# Designing a nanobody against a helix-turn-helix domain

A tryptophan on one of the target's helices lies in the middle of the site, flanked by a valine, arginines and a glutamate in the adjoining loop. The target is a helix-turn-helix domain-containing protein from Gammaproteobacteria, possibly just one domain of it, and the binder is a nanobody. All structures and outcomes here come from a structural model: they are plausible predictions that no experiment has checked.

Target sequence: MSHDSPLPLRLRQARERKGLSQRRLGLNAGLDELSASPRINHYERGRHAPDYSTLSRLAWVLEVPVAFFYAGEDELADWLLLWQEVPQPVRQQTLAELRAHRDEE

Starting nanobody: QVQLQESGGGLVQPGGSLRLSCAASGRTFSNAWHSWFRQAPGKEREFVAVANWPLGITFYADSVQGRFTVSRDDAKNTVYLQMNSLKPEDTAVYYCAISRSRRGYSGLDYWGQGTQVTVSA

Predicted structure:
């Protein structure tokens, strides 16, 4: 992977996790029929970056938070996937615990 | 159990407007994805628009961006698709779909039966 952006790798990982072809992903995300496959291929090769609107549609289809595409570390990427499934009360408790650790001295 | 009923379809001239409605009855979900899809004869069903208002997310397929707008009326438990500047290419059966959860695309478990939109000169 290029050391520039994790997005190409994360996009491919999320797409393969869903069992989608590049073409099917692009079509499901509302990309034009003739350009769907080559646009996804270019994103996965790091030739072009999608704008936020396009990336948000891809995130919706792939069921990942947009931040997932920018997670350079595998552990953070995994955290982001798990976090989206955490109910709000548990999220608030977890945040409180993490903040308490941050304030330790 | 949730039932969805689309309405507002019809015949319209190119450049015209229609507003589709998707009324939900039964159990509803506060943090759900509300979406519109369409299917033209001989084509696969394609994504049109989606919203998740608690998340502040609304986005559209390339082919309808700037012409279509999704909105809602919570009191009526109804979602709308405002379609402006209609083109013959917009001719299709339009379906609304609602997810059971915050999950994205694969969580769209409830679908309406569709409403026909025909755009012809």
């Amino acid at each position: 992977m290029s050391h520039d952006s994790p997005l190409p790798l994360r996009l491919r990982q999320a797409r393969e996790r869903k069992g989608l072809s590049q073409r099917r992903l692009g079509l499901n995300a509302g990309l034009d029929e003739l350009s769907a496959s080559p646009r996804i291929n270019h994103y996965e090769r790091g030739r072009h970056a999608p704008d936020y609107s396009t990336l948000s549609r891809l995130a919706w289809v792939l069921e990942v938070p947009v931040a997932f595409f920018y997670a350079g570390e595998d552990e953070l990427a995994d955290w982001l996937l798990l976090w989206q499934e955490v109910p709000q009360p548990v999220r608030q408790q977890t945040l409180a615990e993490l903040r308490a650790h941050r304030d330790e001295e | 159990q949730v039932q969805l009923q689309e309405s507002g379809g019809g015949l319209v001239q190119p450049g015209g407007s229609l507003r589709l409605s998707c009324a939900a009855s039964g159990r509803t979900f506060s943090n759900a994805w509300h979406s519109w899809f369409r299917q033209a004869p001989g084509k696969e069903r394609e994504f049109v628009a989606v919203a998740n208002w608690p998340l502040g997310i609304t986005f559209y397929a390339d082919s309808v961006q700037g012409r279509f707008t999704v909105s809602r009326d919570d009191a009526k438990n109804t979602v709308y698709l405002q379609m402006n500047s209609l083109k013959p290419e917009d001719t299709a059966v339009y379906y609304c779909a609602i997810s059971r959860s915050r999950r994205g695309y694969s969580g769209l478990d409830y679908w309406g039966q569709g409403t026909q939109v025909t755009v012809s000169a």

Residues are numbered sequentially along each chain, with no antibody numbering scheme. The tryptophan is target W60, and at the start it is surrounded by the binder's W33, F47, V50, F59, Y105 and L108. In the binder's framework, E44 forms a salt bridge with target R24, and D62 with target R39 and R57. Each step is compared with the current lead, which is initially the starting design.

## Step 1: Y105S

The binder's Y105, in CDR3, lies against target N28, W60 and V61 and shares a backbone hydrogen bond with W60. With serine here, predicted binding is greatly reduced, and the swap is dropped. The model can no longer place the nanobody reliably. Serine is probably too small and polar to cover the W60 and V61 surface.

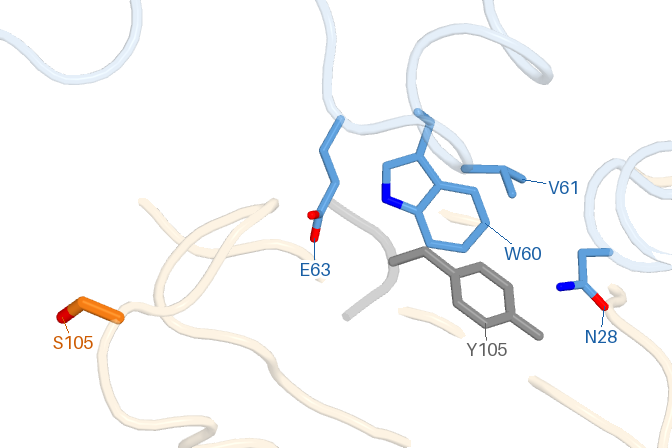
Y105S laid onto the earlier design's pose near target N28, W60, V61 and E63, with the old side chain gray, the new one orange and target residues blue. Only one of the repeated predictions is pictured each time, with dashes for its possible hydrogen bonds; the text follows the consensus of the predictions, so the two can differ.

## Step 2: V50I and R103K

V50, in the binder's CDR2, touches target W60, while R103, in CDR3, only grazes target E63 and E85. The pair ranks far worse and is set aside. No dependable complex emerges. Lysine keeps the charge, whereas isoleucine adds bulk beside W60, so crowding is a possible cause, though this step cannot separate the swaps.

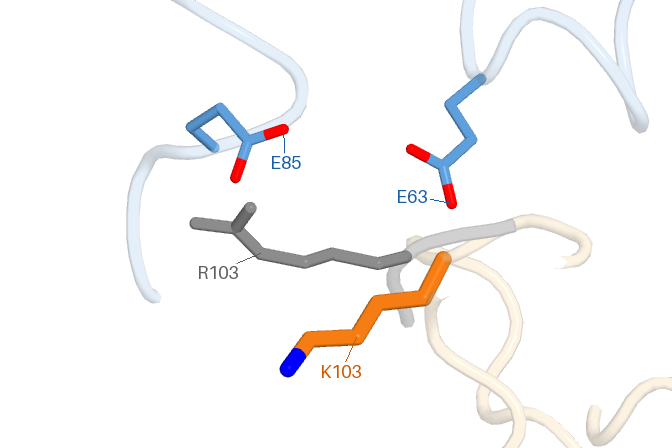
R103K with target E63 and E85.

## Step 3: F59R and L108I

The binder's F59, in CDR2, rests against target S56, R57 and W60, and L108, in CDR3, also meets W60. Together these swaps are predicted to be very damaging, so the starting design stays. The binding position becomes uncertain. Arginine would bring positive charge next to R57, and isoleucine branches closer to the backbone than leucine; either could be responsible.

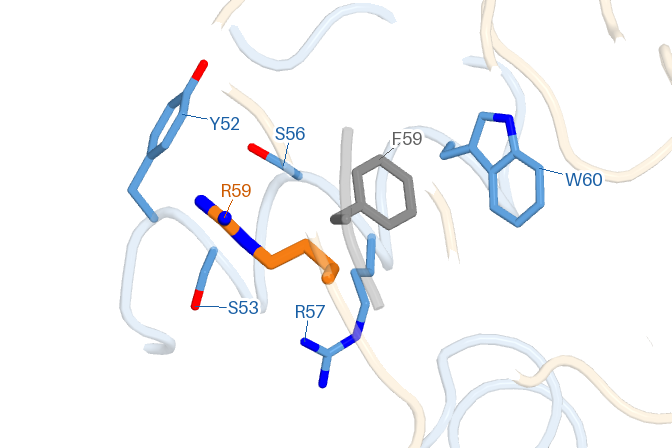
F59R with target Y52, S53, S56, R57 and W60.

## Step 4: G104I

G104, in the binder's CDR3, makes only glancing contact with target W60 and E63. Isoleucine is predicted to impair binding severely and is not kept. The model finds no convincing placement. The loop may need glycine's backbone freedom, or there may be no room for a large side chain.

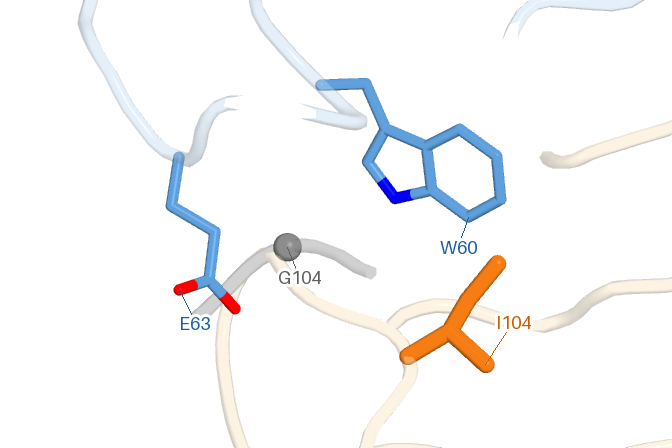
G104I laid onto the earlier design's pose, with target W60 and E63.

## Step 5: V50A and R103K

The binder's V50 sits against target W60, and R103 is at the fringe of target E63 and E85. This combination ranks better and becomes the current lead. A50 still touches W60, while K103 lies against E63 and forms a salt bridge with E85. Binder E44 also gains a salt bridge with target R23.

This variant differs from that of step 2 only at position 50, so alanine is clearly preferred to isoleucine, probably because it leaves W60 more room. How the gain over the start divides between the swaps is not settled here.

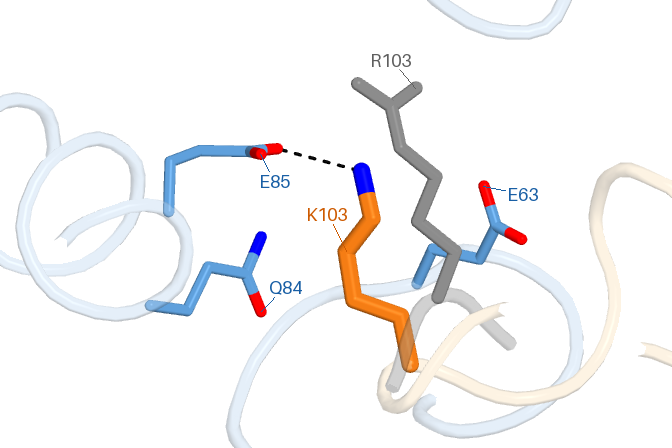
R103K with target E63, Q84 and E85.

## Step 6: Y105I

In the current lead, the binder's Y105 hydrogen-bonds to target N28 and covers N28, W60 and V61. Predicted binding is unchanged with isoleucine, and tyrosine stays. I105 reaches the same residues without the hydrogen bond. Given the result with serine, a sizeable hydrophobic surface seems to matter more here than a ring or a hydroxyl.

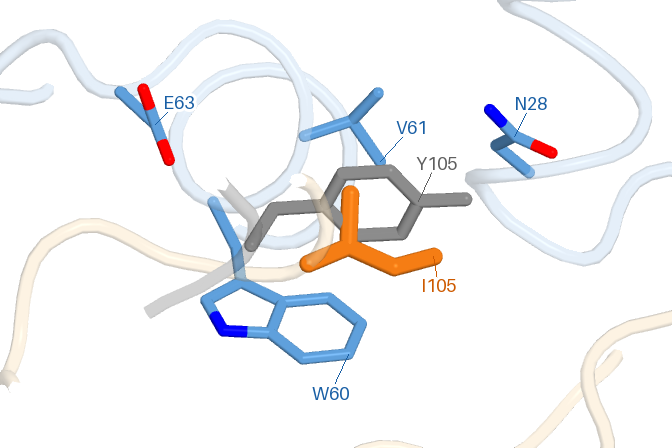
Y105I with target N28, W60, V61 and E63.

## Step 7: W33F

W33, in the binder's CDR1, leans on target W60. Phenylalanine is predicted to be tolerated, with no gain, so the current lead keeps tryptophan. F33 maintains the contact, suggesting that a smaller aromatic ring can do the same job.

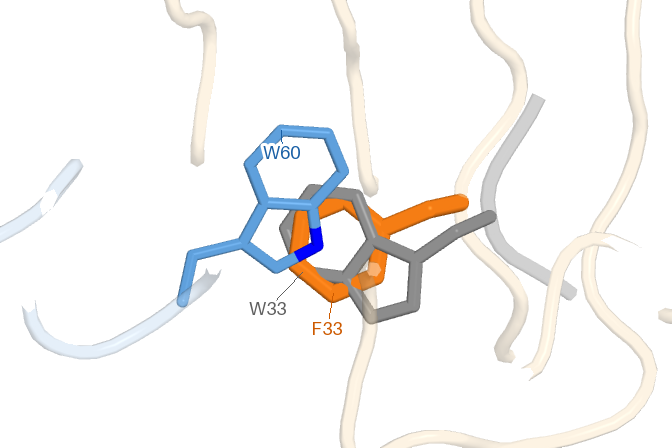
W33F with target W60.

## Step 8: K103S

The binder's K103 touches target E63 and pairs with target E85. The serine variant ranks about the same, and lysine is retained. S103 merely brushes W60 and E63, and the salt bridge is gone. That charge pair therefore appears dispensable, which points to V50A as the likelier source of the gain in step 5.

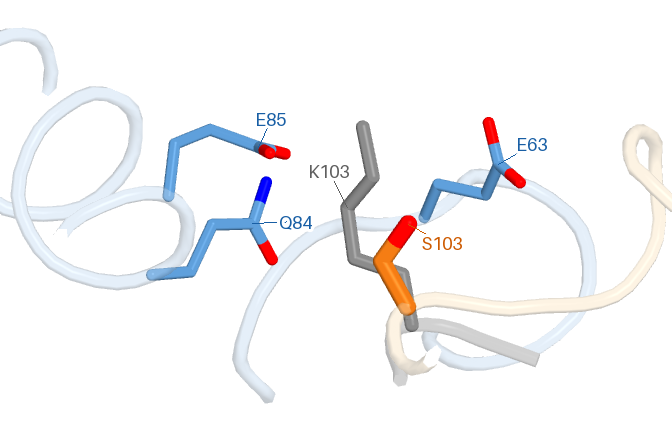
K103S with target E63, Q84 and E85.

## Step 9: F59L

The ring of the binder's F59 spans target S56, R57 and W60. With leucine, predicted binding is improved, and the swap is carried forward. L59 touches the same residues. Elsewhere, binder R102 gains a hydrogen bond to the backbone of target V86, and binder E44 loses its bridge to target R23. A smaller hydrophobic side chain may fit this helix face more comfortably, though the contacts alone do not explain the gain.

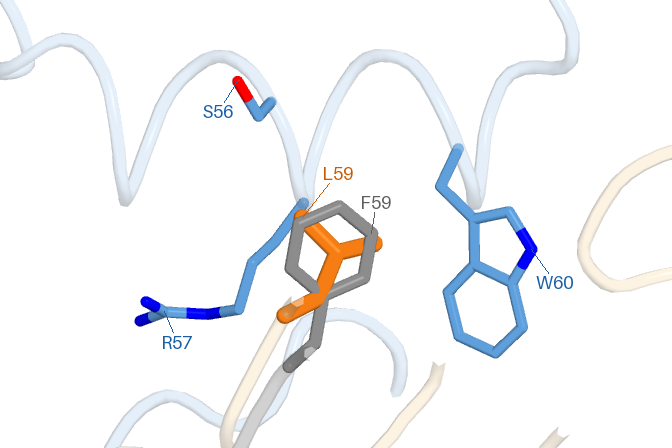
F59L with target S56, R57 and W60.

## Step 10: R102G

R102, in the binder's CDR3, hydrogen-bonds to the backbone of target Q84 and V86, but also sits near the positive charge of target R91. Glycine is predicted to improve binding and joins the current lead. G102 has no lasting contact with the target, and binder Y105 trades its backbone hydrogen bond with target W60 for one with target E63. Relief of charge repulsion, perhaps helped by a more flexible loop, seems to outweigh the lost hydrogen bonds.

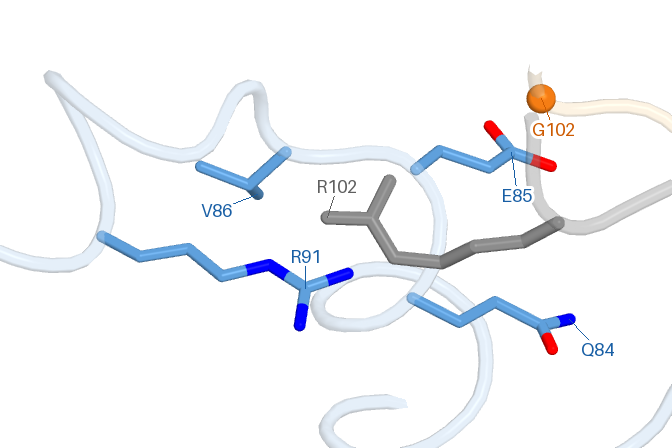
R102G with target Q84, E85, V86 and R91.

## Step 11: W33M and L59W

The binder's W33 contacts target W60, and L59 contacts target S56, R57 and W60. This pair ranks far worse, leaving the current lead in place. Both new side chains keep those partners, and binder Y105 regains its backbone bond with W60, so the contacts offer little explanation. Tryptophan may be too bulky at 59, or methionine may be a poor substitute for a ring at 33.

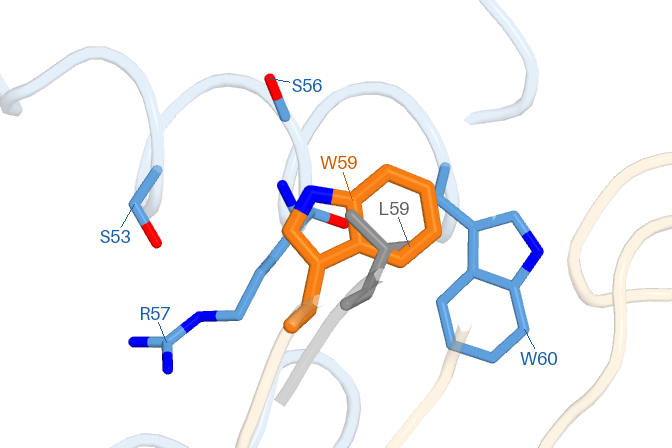
L59W with target S53, S56, R57 and W60.

## Step 12: Y105H

The binder's Y105 now covers target N28, W60 and V61, with a hydrogen bond to N28 and another from its backbone to target E63. Predicted binding is reduced with histidine, which is not adopted. H105 still touches N28, W60 and V61 but makes neither bond. Since isoleucine did without the N28 bond in an earlier lead, the likelier problem is histidine's polarity against a hydrophobic patch.

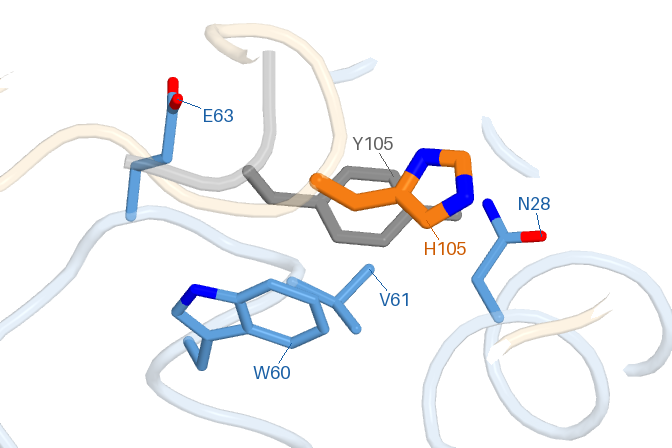
Y105H with target N28, W60, V61 and E63.

## Step 13: S106R

S106, in the binder's CDR3, hydrogen-bonds to target E63 through both its side chain and its backbone. Arginine is predicted to be highly damaging, and serine remains. R106 touches E63 and keeps the backbone bond but loses the side-chain one. It also reaches target K18, bonding to its backbone while bringing like charges together, and binder Y105 switches its backbone bond from E63 to W60. Repulsion from K18 and a weakened hold on E63 probably both contribute.

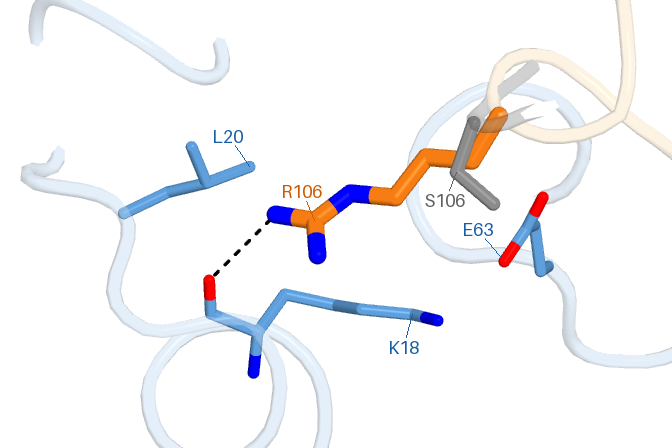
S106R with target K18, L20 and E63.

## Step 14: S35L

The binder's S35, at the end of CDR1, only just reaches target W60. The leucine variant ranks far worse and is discarded. The model gives no trustworthy arrangement of the complex. Leucine may intrude on the space W60 occupies, much as isoleucine seems to at position 50.

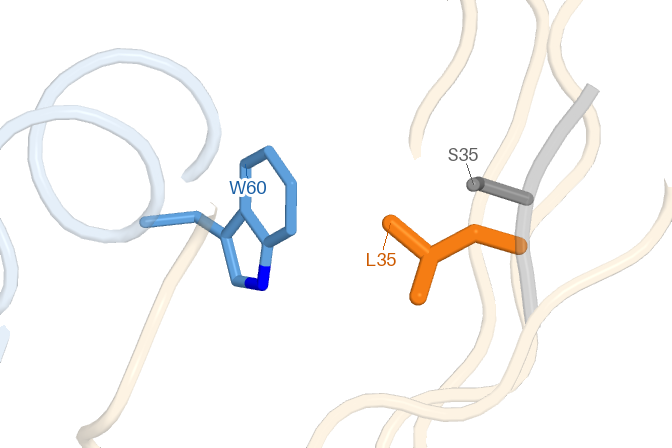
S35L with target W60.

## Step 15: W33L

The binder's W33 still lies against target W60. Leucine is predicted to impair binding sharply, so tryptophan stays. The nanobody no longer settles reliably on the target. Because phenylalanine was tolerated, this position appears to need a flat aromatic face, which would also fit the result with methionine in step 11.

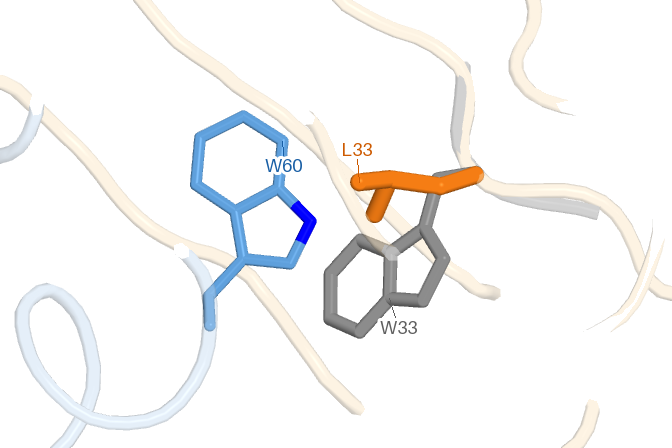
W33L laid onto the earlier design's pose, with target W60.

## Step 16: A50V and L59F

The binder's A50 touches target W60, and L59 touches target S56, R57 and W60. Restoring both starting residues ranks worse, and the current lead stands. V50 and F59 keep the same partners, but binder L108 loses contact with W60 and binder F47 gains contact with target G30. The added bulk may shift how W60 sits among its neighbors, although neither swap can be blamed alone.

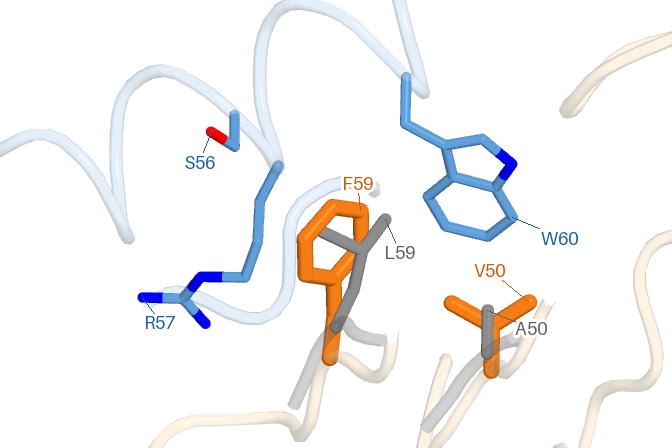
L59F and A50V with target S56, R57 and W60.

## The final design

The best design is the one from step 10, carrying V50A, F59L, R102G and R103K. It ranks far better than the start, and the model is confident in its interface.

Final nanobody: QVQLQESGGGLVQPGGSLRLSCAASGRTFSNAWHSWFRQAPGKEREFVAAANWPLGITLYADSVQGRFTVSRDDAKNTVYLQMNSLKPEDTAVYYCAISRSGKGYSGLDYWGQGTQVTVSA

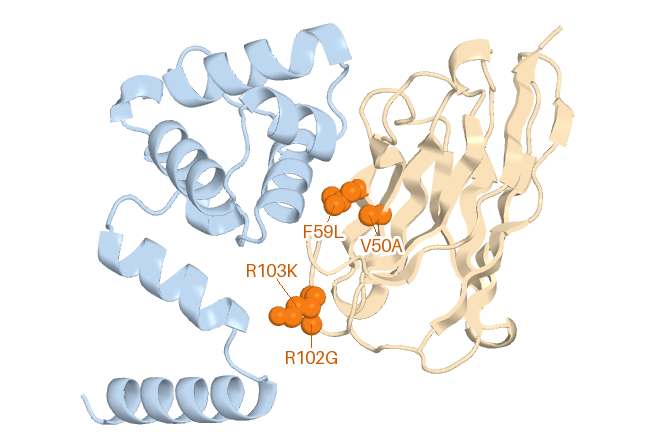
The whole final complex, with the target pale blue, the binder pale orange and the side chains that differ from the start as orange spheres.

## What this target wants

The predictions favor a hydrophobic cradle for target W60, built from binder positions 33, 47, 50, 59, 105 and 108, with enough room left inside. They favor an aromatic ring at 33, small residues at 35 and 50, leucine over phenylalanine at 59, and glycine at 104. Position 105 does best with a large, mostly hydrophobic side chain, tyrosine or isoleucine, covering target W60 and V61.

Around the cradle, binder S106 holds target E63, while the charge at binder position 103 appears optional. In the framework, E44 pairs with target R24, the Y60 backbone bonds to target R57, and D62 pairs with target R39 and R57 and makes a backbone bond with target G30. These framework contacts persist in the final model, but no swap tests them.

The predictions argue against extra bulk around W60, leucine at 33 and serine or histidine at 105. They also disfavor arginine at 102 or 106, where it approaches target R91 or K18, even when it brings hydrogen bonds of its own.